Student: Which surface of the target does this nanobody cover? The target is an FHA domain-containing protein from Agromyces.

Target sequence: MPAPPIRPHGPRTAWRLRSDGGHDVTVRGRVVVGRDPRATDAAAGAEPVAIDDAARSLSKTHALLEVVDDRLLATDLASTNGVRIWPEGEDAVELEPGRPTSVPEGAVLLLGDVAFLVNRAPDATV

Starting nanobody: QVQLQESGGGLVQAGGSLRLSCAVSGSNFVIPRTDWYRQAPGKQRELVASLTLGLVANYADSVKGRFTITRDNAKNTVYLQMNSLKPEDTAVYYCHATVLSLGGGNKALHYWGQGTQVTVSS

Predicted complex (target, then binder):
């Protein structure tokens, strides 16, 4: 008998962020993003992902990204230039620092001046 | 403010090729998606191809496999390579961008180029 698959209850969702700068970030749990991010305080336990940003609009520790119930949540970690979510076909919304906010599929996530296209990704079996 | 300028249209025989260019100028903005539309006489304007951040391309069924959308970030220019052209590809082709200002405004803005004529003869 083959071993049963080890999956959590319900479907497991990965999210993918892609930028013009060539960054391609996959979020499965918790990720902290910035110029030199630290996984401390509100971002404790998150995987740090550094983004090279020629315009230097990113804070060192800018935003926390986390997957909860198959949704992507973004939290502005009191960054200097803020976080905006720009859903397809809508105007952008600036996030209130410290408040987790759902990022819809197909939206653009702006961390300062750095823009990421956000989509669901197929769940990886490895 | 953003300006879009198309070039590369012209007259071509069926089976031929053209490359359209859309030069994007302006500063202090984000363009998450650049599109090519076309409008033939007497028809509605239709989406032909789009290119998003992360270089994800989408195509109308009528052009898949013949047209390729790309971007040169150093020149801030989006291209539409059109191969195996057919008379039904005859149209004015328009570049379109949805733009967000980096100056703090949250309103999505829409910019169109002036259009470039493509004529494919039998």
């Amino acid at each position: 008998m083959p071993a049963p698959p080890i999956r959590p209850h319900g479907p497991r969702t990965a999210w993918r962020l892609r930028s013009d700068g060539g960054h391609d970030v996959t979020v499965r749990g918790r990720v902290v993003v910035g110029r030199d991010p630290r996984a401390t305080d509100a971002a404790a336990g998150a995987e740090p992902v550094a983004i090279d940003d020629a315009a230097r609009s990113l804070s060192k520790t800018h935003a926390l990204l986390e997957v909860v119930d198959d949704r992507l949540l973004a939290t502005d970690l009191a960054s200097t230039n803020g976080v905006r979510i720009w859903p397809e076909g809508e105007d952008a919304v600036e996030l209130e620092p410290g408040r987790p906010t759902s990022v819809p599929e197909g939206a653009v996530l702006l961390l300062g001046d750095v823009a990421f296209l956000v989509n669901r990704a197929p769940d990886a079996t490895v | 403010q953003v300006q879009l300028q198309e070039s590369g249209g012209g007259l071509v025989q069926a089976g031929g090729s053209l490359r359209l260019s859309c030069a994007v100028s302006g500063s202090n903005f984000v363009i998450p998606r650049t599109d090519w539309y076309r409008q033939a006489p007497g028809k509605q304007r239709e989406l032909v191809a789009s290119l998003t951040l992360g270089l994800v391309a989408n195509y109308a069924d009528s052009v898949k496999g013949r047209f390729t959308i790309t971007r040169d970030n150093a020149k801030n220019t989006v291209y539409l390579q059109m191969n195996s052209l057919k008379p039904e590809d005859t149209a004015v082709y328009y570049c379109h961008a949805t733009v967000l200002s980096l100056g703090g405004g949250n309103k999505a803005l829409h910019y169109w180029g002036q259009g470039t004529q493509v004529t494919v003869s039998s």

Tutor: It covers strands bearing the target's R84, W86, V108, L110 and A115, bordered by loops with acidic D20, E88 and D91. Numbering is sequential along each chain, with no antibody scheme. Nothing here has been made or tested; structures and binding effects are all predictions.

Student: Do V99T and A108S together make the association less stable?

Tutor: No, it is predicted to become more stable, and both are kept. In CDR3, S108 retains alanine's contact with the target's W86 and backbone hydrogen bond to D91, and its hydroxyl adds a bond to D91. Position 99 only grazes W86 either way, while the binder's V30 now reaches it. Neither substitution can take the credit alone.

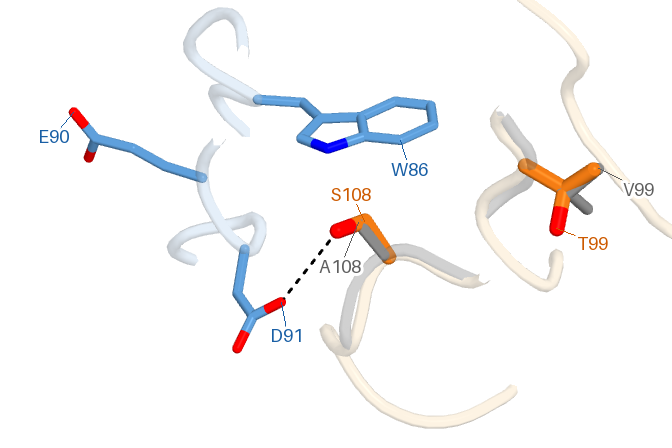
A108S and V99T near the target's W86, E90 and D91, with old side chains gray, new ones orange and target residues blue. In every panel, a dashed line is a polar contact in that particular model; a bond that most other predictions lack is treated as absent in the text.

Student: Is the P32T, N106L variant a weaker or stronger partner?

Tutor: Much weaker, the prediction suggests. In CDR1, P32 rests against the target's W86 and V108, while CDR3's N106 hydrogen-bonds to R84 and pairs backbones with A92. The variant has no reliable placement, and either substitution could be responsible.

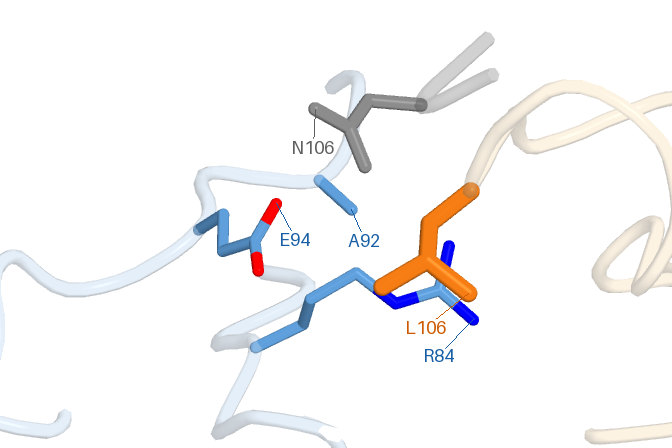
N106L laid onto the earlier pose, near the target's R84, A92 and E94.

Student: Does the L53V, T98V variant lose or gain affinity relative to the best design so far?

Tutor: Neither, as modelled, so it is set aside. CDR2's L53 touches the target's D20, V108, A115 and L117; the shorter valine keeps only L117. In CDR3, valine meets W86 as the similarly shaped threonine does. The lost contacts seem dispensable, unless the substitutions offset each other.

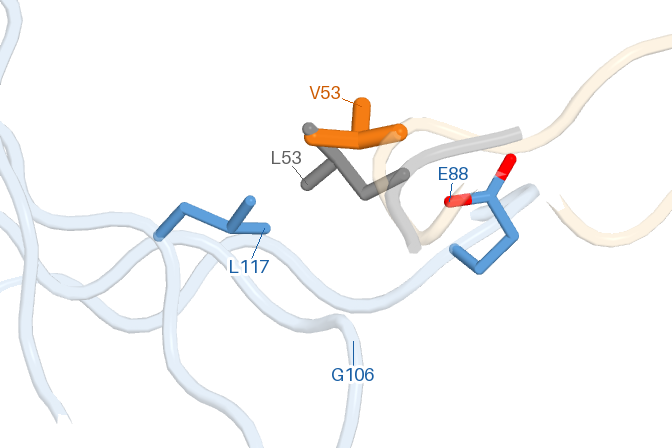
L53V, with the old binder laid onto the new pose, and the target's E88, G106 and L117.

Student: What does P32L do to affinity?

Tutor: It lowers predicted affinity. Leucine still meets the target's W86 and V108. The binder's V30 loses W86, though its N73 gains a hydrogen bond to D20's backbone. Replacing rigid proline may shift CDR1 for little return, but the contacts don't settle it.

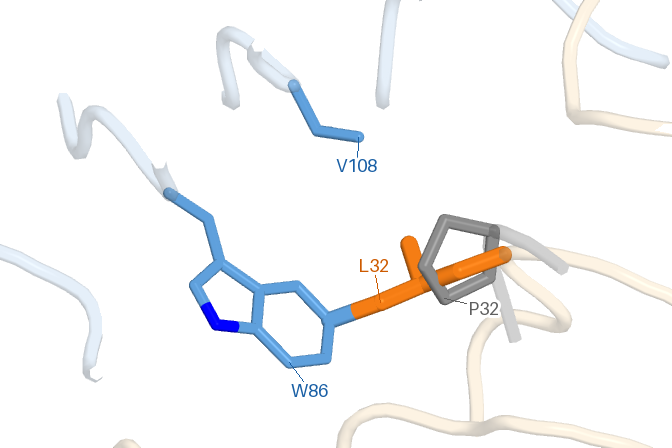
P32L beside the target's W86 and V108.

Student: Do R33L and T98V make the association less stable?

Tutor: Yes, far less in the prediction, with no dependable binding arrangement. CDR1's R33 forms a salt bridge with the target's E88, which leucine cannot do, and T98 lies against W86. Since T98V is tolerated alongside L53V, the lost charge is the likelier cause.

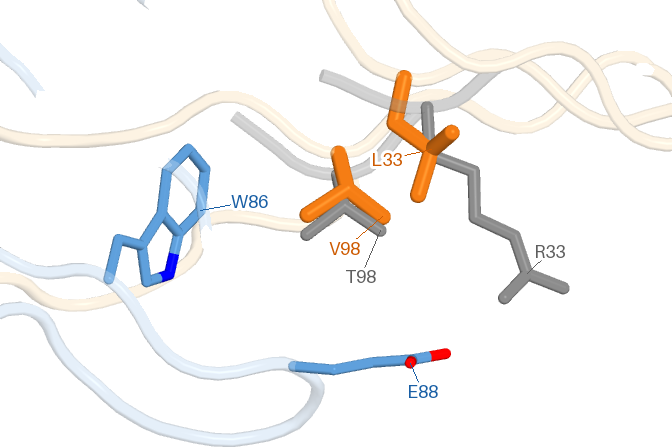
R33L and T98V laid onto the earlier pose, near the target's W86 and E88.

Student: Is the L100F variant a weaker or stronger partner?

Tutor: It is predicted to be far weaker. CDR3's L100 nestles among the target's W86, A92 and L110, whereas the phenylalanine variant cannot be placed with confidence. A broad, rigid ring probably fits this space poorly, despite being hydrophobic too.

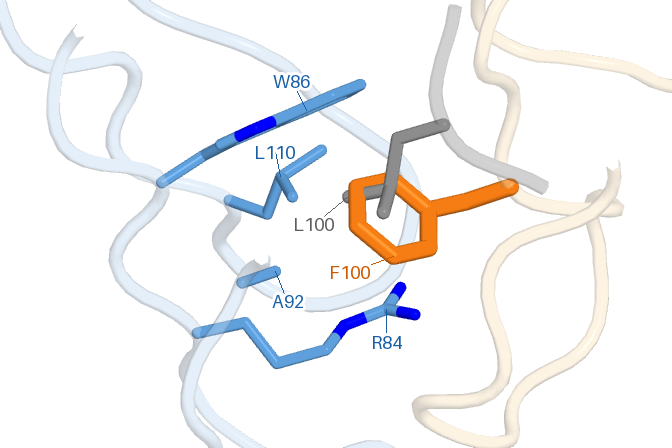
L100F among the target's R84, W86, A92 and L110.

Student: Does N106D lose or gain affinity?

Tutor: It loses a great deal of computed affinity, and the pose becomes uncertain. Asparagine bonds to the target's R84 and A92. Aspartate might seem a good match for R84, but it puts negative charge near the target's D91 and E94, which may repel it.

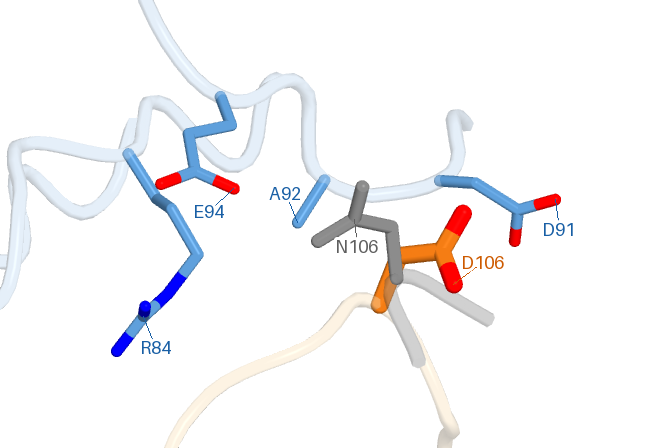
N106D near the target's R84, D91, A92 and E94.

Student: What does N106W do to affinity?

Tutor: It sharply lowers predicted affinity, leaving no trustworthy pose. Tryptophan may be too bulky where the binder's backbone comes close enough to pair with the target's A92.

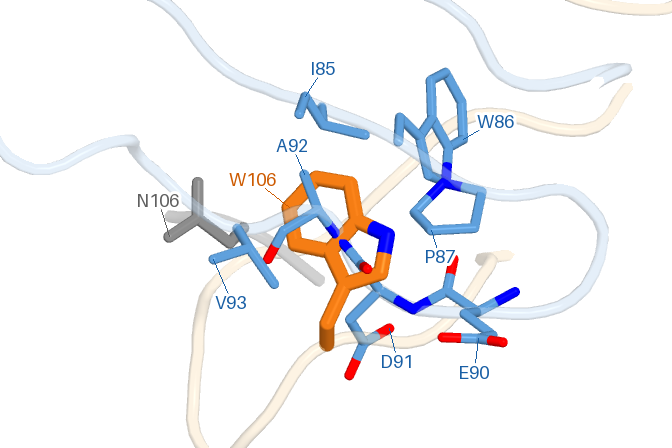
N106W laid onto the earlier pose, near target residues including W86, D91 and A92.

Student: Does S108W make the association less stable?

Tutor: Yes, much less, as modelled. The binder's small serine tucks against the target's W86 while bonding to D91. With tryptophan, no convincing complex emerges, plausibly because the large ring prevents that close approach.

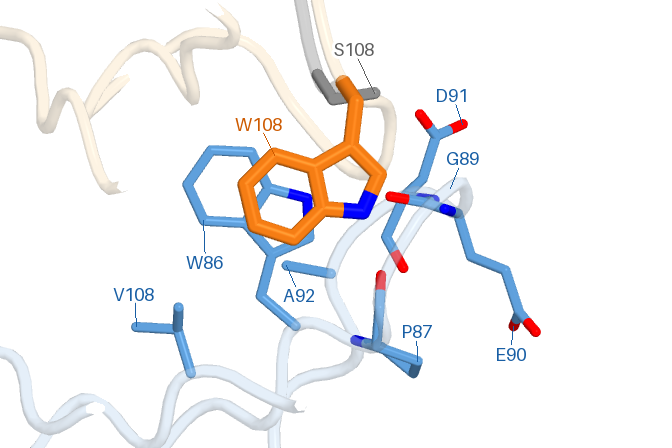
S108W laid onto the earlier pose, near target residues including W86, E90 and D91.

Student: Is the T52I variant a weaker or stronger partner?

Tutor: Stronger, by prediction, and it becomes the best design so far. CDR2's threonine only brushes the target's L117, while isoleucine settles against it. The binder's V56 also reaches L117 and its L55 meets R18, although V30 loses W86 and A115. Trading a hydroxyl for more hydrocarbon likely suits this exposed leucine.

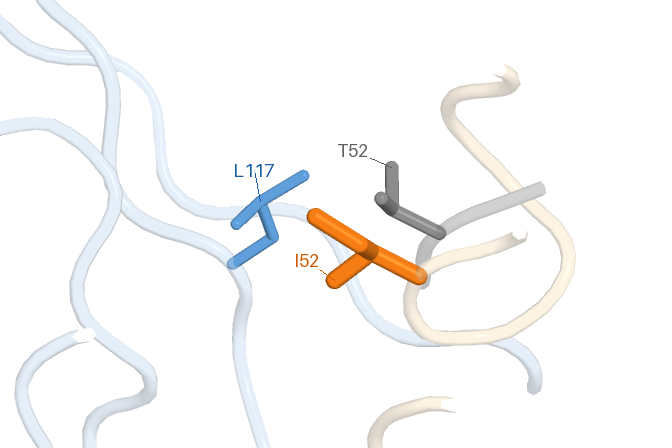
T52I beside the target's L117.

Student: Does S108A lose or gain affinity?

Tutor: Neither, in the prediction, so serine stays. Its hydrogen bonds, now to the target's W86 and the backbone of E90, disappear. Alanine still touches W86 and keeps the backbone bond to D91. Given the tryptophan result, small size seems more important than the hydroxyl.

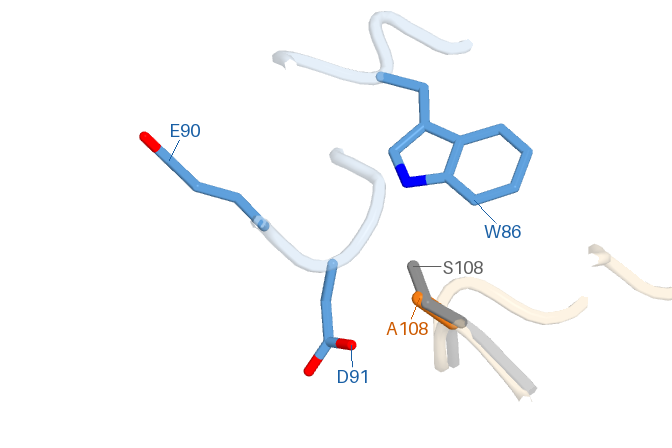
S108A near the target's W86, E90 and D91.

Student: What does N106H do to affinity?

Tutor: Nothing meaningful is predicted, and it is not adopted. Histidine preserves asparagine's contact and backbone pairing with the target's A92, while the binder's R71 regains a salt bridge with D20. A moderately sized, polar, largely uncharged side chain seems acceptable, though this variant includes T52I, unlike the earlier ones at this position.

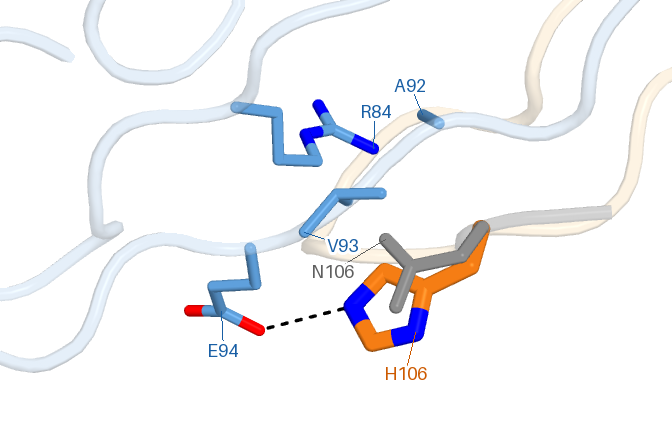
N106H near the target's R84, A92, V93 and E94.

Student: Does H110N make the association less stable?

Tutor: No, modelled stability is about the same, and histidine stays. Neither side chain at this CDR3 position makes lasting contact with the target, which probably explains the indifference.

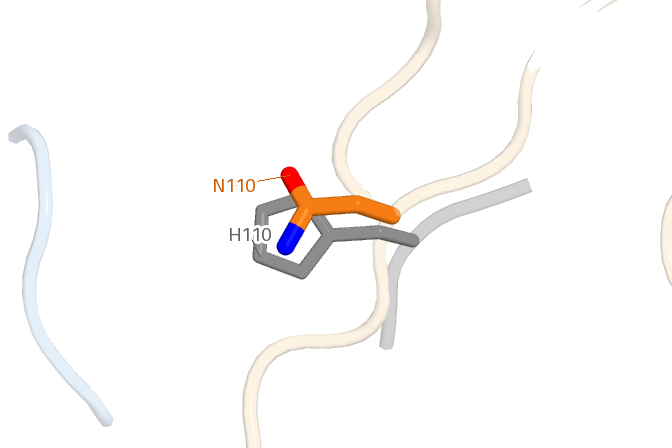
H110N, with no target residue close enough to draw.

Student: Is the L102A variant a weaker or stronger partner?

Tutor: Apparently neither, going by the prediction, so leucine stays. Alanine gives up CDR3's contact with the target's D113, and the binder's V30 and L100 lose touch with the target's L110. Leucine against a charged aspartate presumably contributes little.

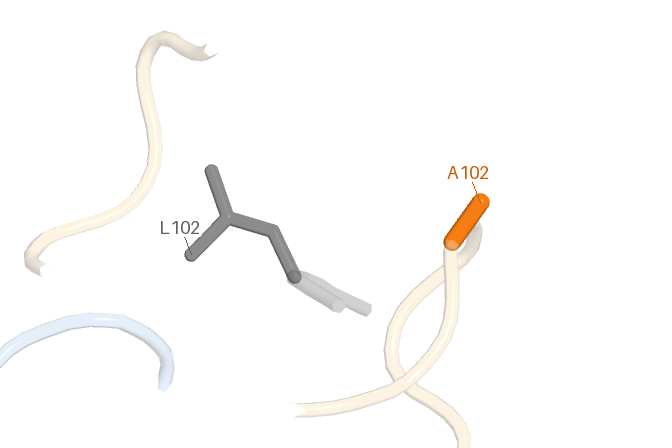
L102A, with the old binder laid onto the new pose and no target residue close enough to draw.

Student: Does the L55Y, L100E variant lose or gain affinity?

Tutor: It loses heavily in the prediction, with no credible pose. CDR2's L55 lies against the target's R18 and L117, and the binder's L100 against R84, W86, A92 and L110. Burying glutamate in that largely hydrophobic spot could be costly, but tyrosine may also be at fault.

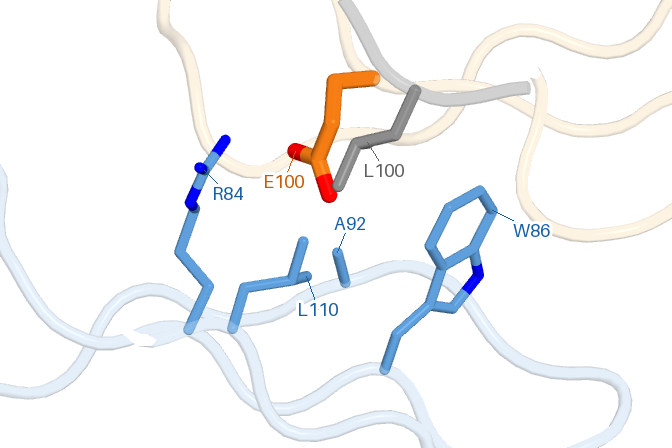
L100E among the target's R84, W86, A92 and L110.

Student: What does T99D do to affinity?

Tutor: Predicted affinity holds steady, so threonine stays. Either residue only skims the target's W86. Other contacts shuffle: the binder's G104 replaces S101 in bonding to R84, R33 gains W86 and R71 gains D20, while V30 loses L110 and L102 loses D113. This peripheral position seems able to accommodate a charge.

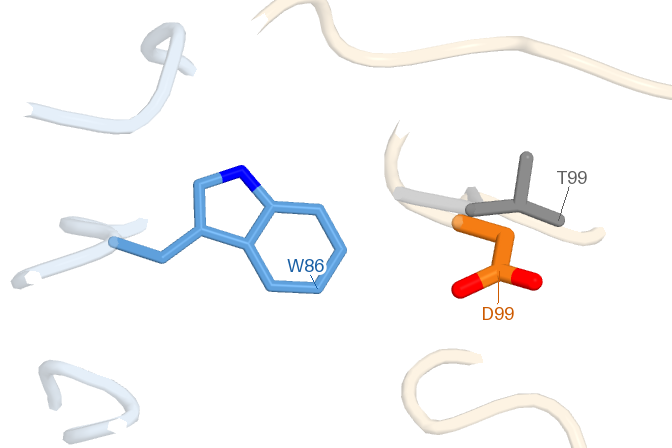
T99D near the target's W86.

Student: Does P32R make the association less stable?

Tutor: No, it is predicted to become far more stable, and arginine is kept. Proline by now touches only the target's W86. Arginine lies along W86, E88 and V108, forms a salt bridge with E88, and hydrogen-bonds to the backbones of the target's W86 and G106. The binder's K107 gains contact with D91, while L100 loses L110 and S101 loses its bond to R84. Arginine's long stem probably supplies packing as leucine does, while its charged tip reaches polar partners that leucine cannot use.

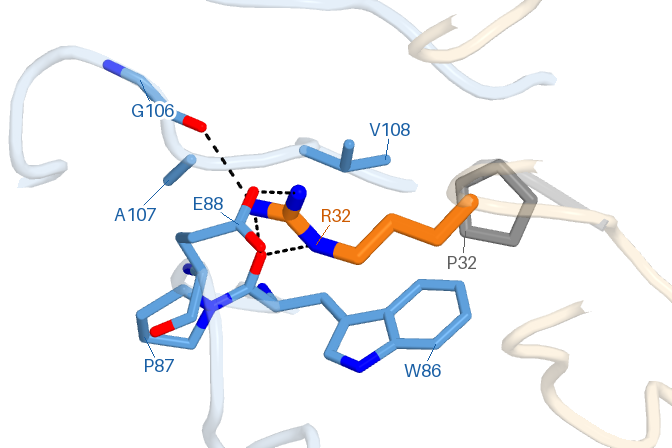
P32R among the target's W86, P87, E88, G106, A107 and V108.

Student: Which design is best overall?

Tutor: The one carrying P32R, T52I, V99T and A108S, predicted to bind far better than the start.

Final sequence: QVQLQESGGGLVQAGGSLRLSCAVSGSNFVIRRTDWYRQAPGKQRELVASLILGLVANYADSVKGRFTITRDNAKNTVYLQMNSLKPEDTAVYYCHATTLSLGGGNKSLHYWGQGTQVTVSS

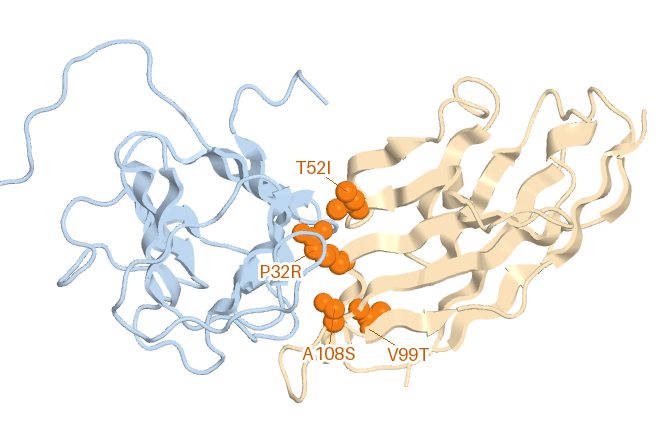
The final complex, with the target pale blue, the binder pale orange and side chains that differ from the start as orange spheres.

Student: What does this target want from a binder?

Tutor: The predictions favor positive charge facing the target's E88, with arginine at binder position 32 and probably at 33. They favor hydrophobic coverage of the target's L117, notably by isoleucine at binder position 52, and leucine at 100 against the target's W86 and A92. Along the target's D91 and A92, they favor backbone hydrogen bonding, with asparagine or histidine at binder position 106 and small serine or alanine at 108. Binder positions 99, 102 and 110 appear more forgiving.

They disfavor leucine at binder position 32, phenylalanine at 100, tryptophan at 106 or 108, and aspartate at 106. Removing the binder's R33 or placing glutamate at 100 also looks risky, though each appears only alongside another substitution.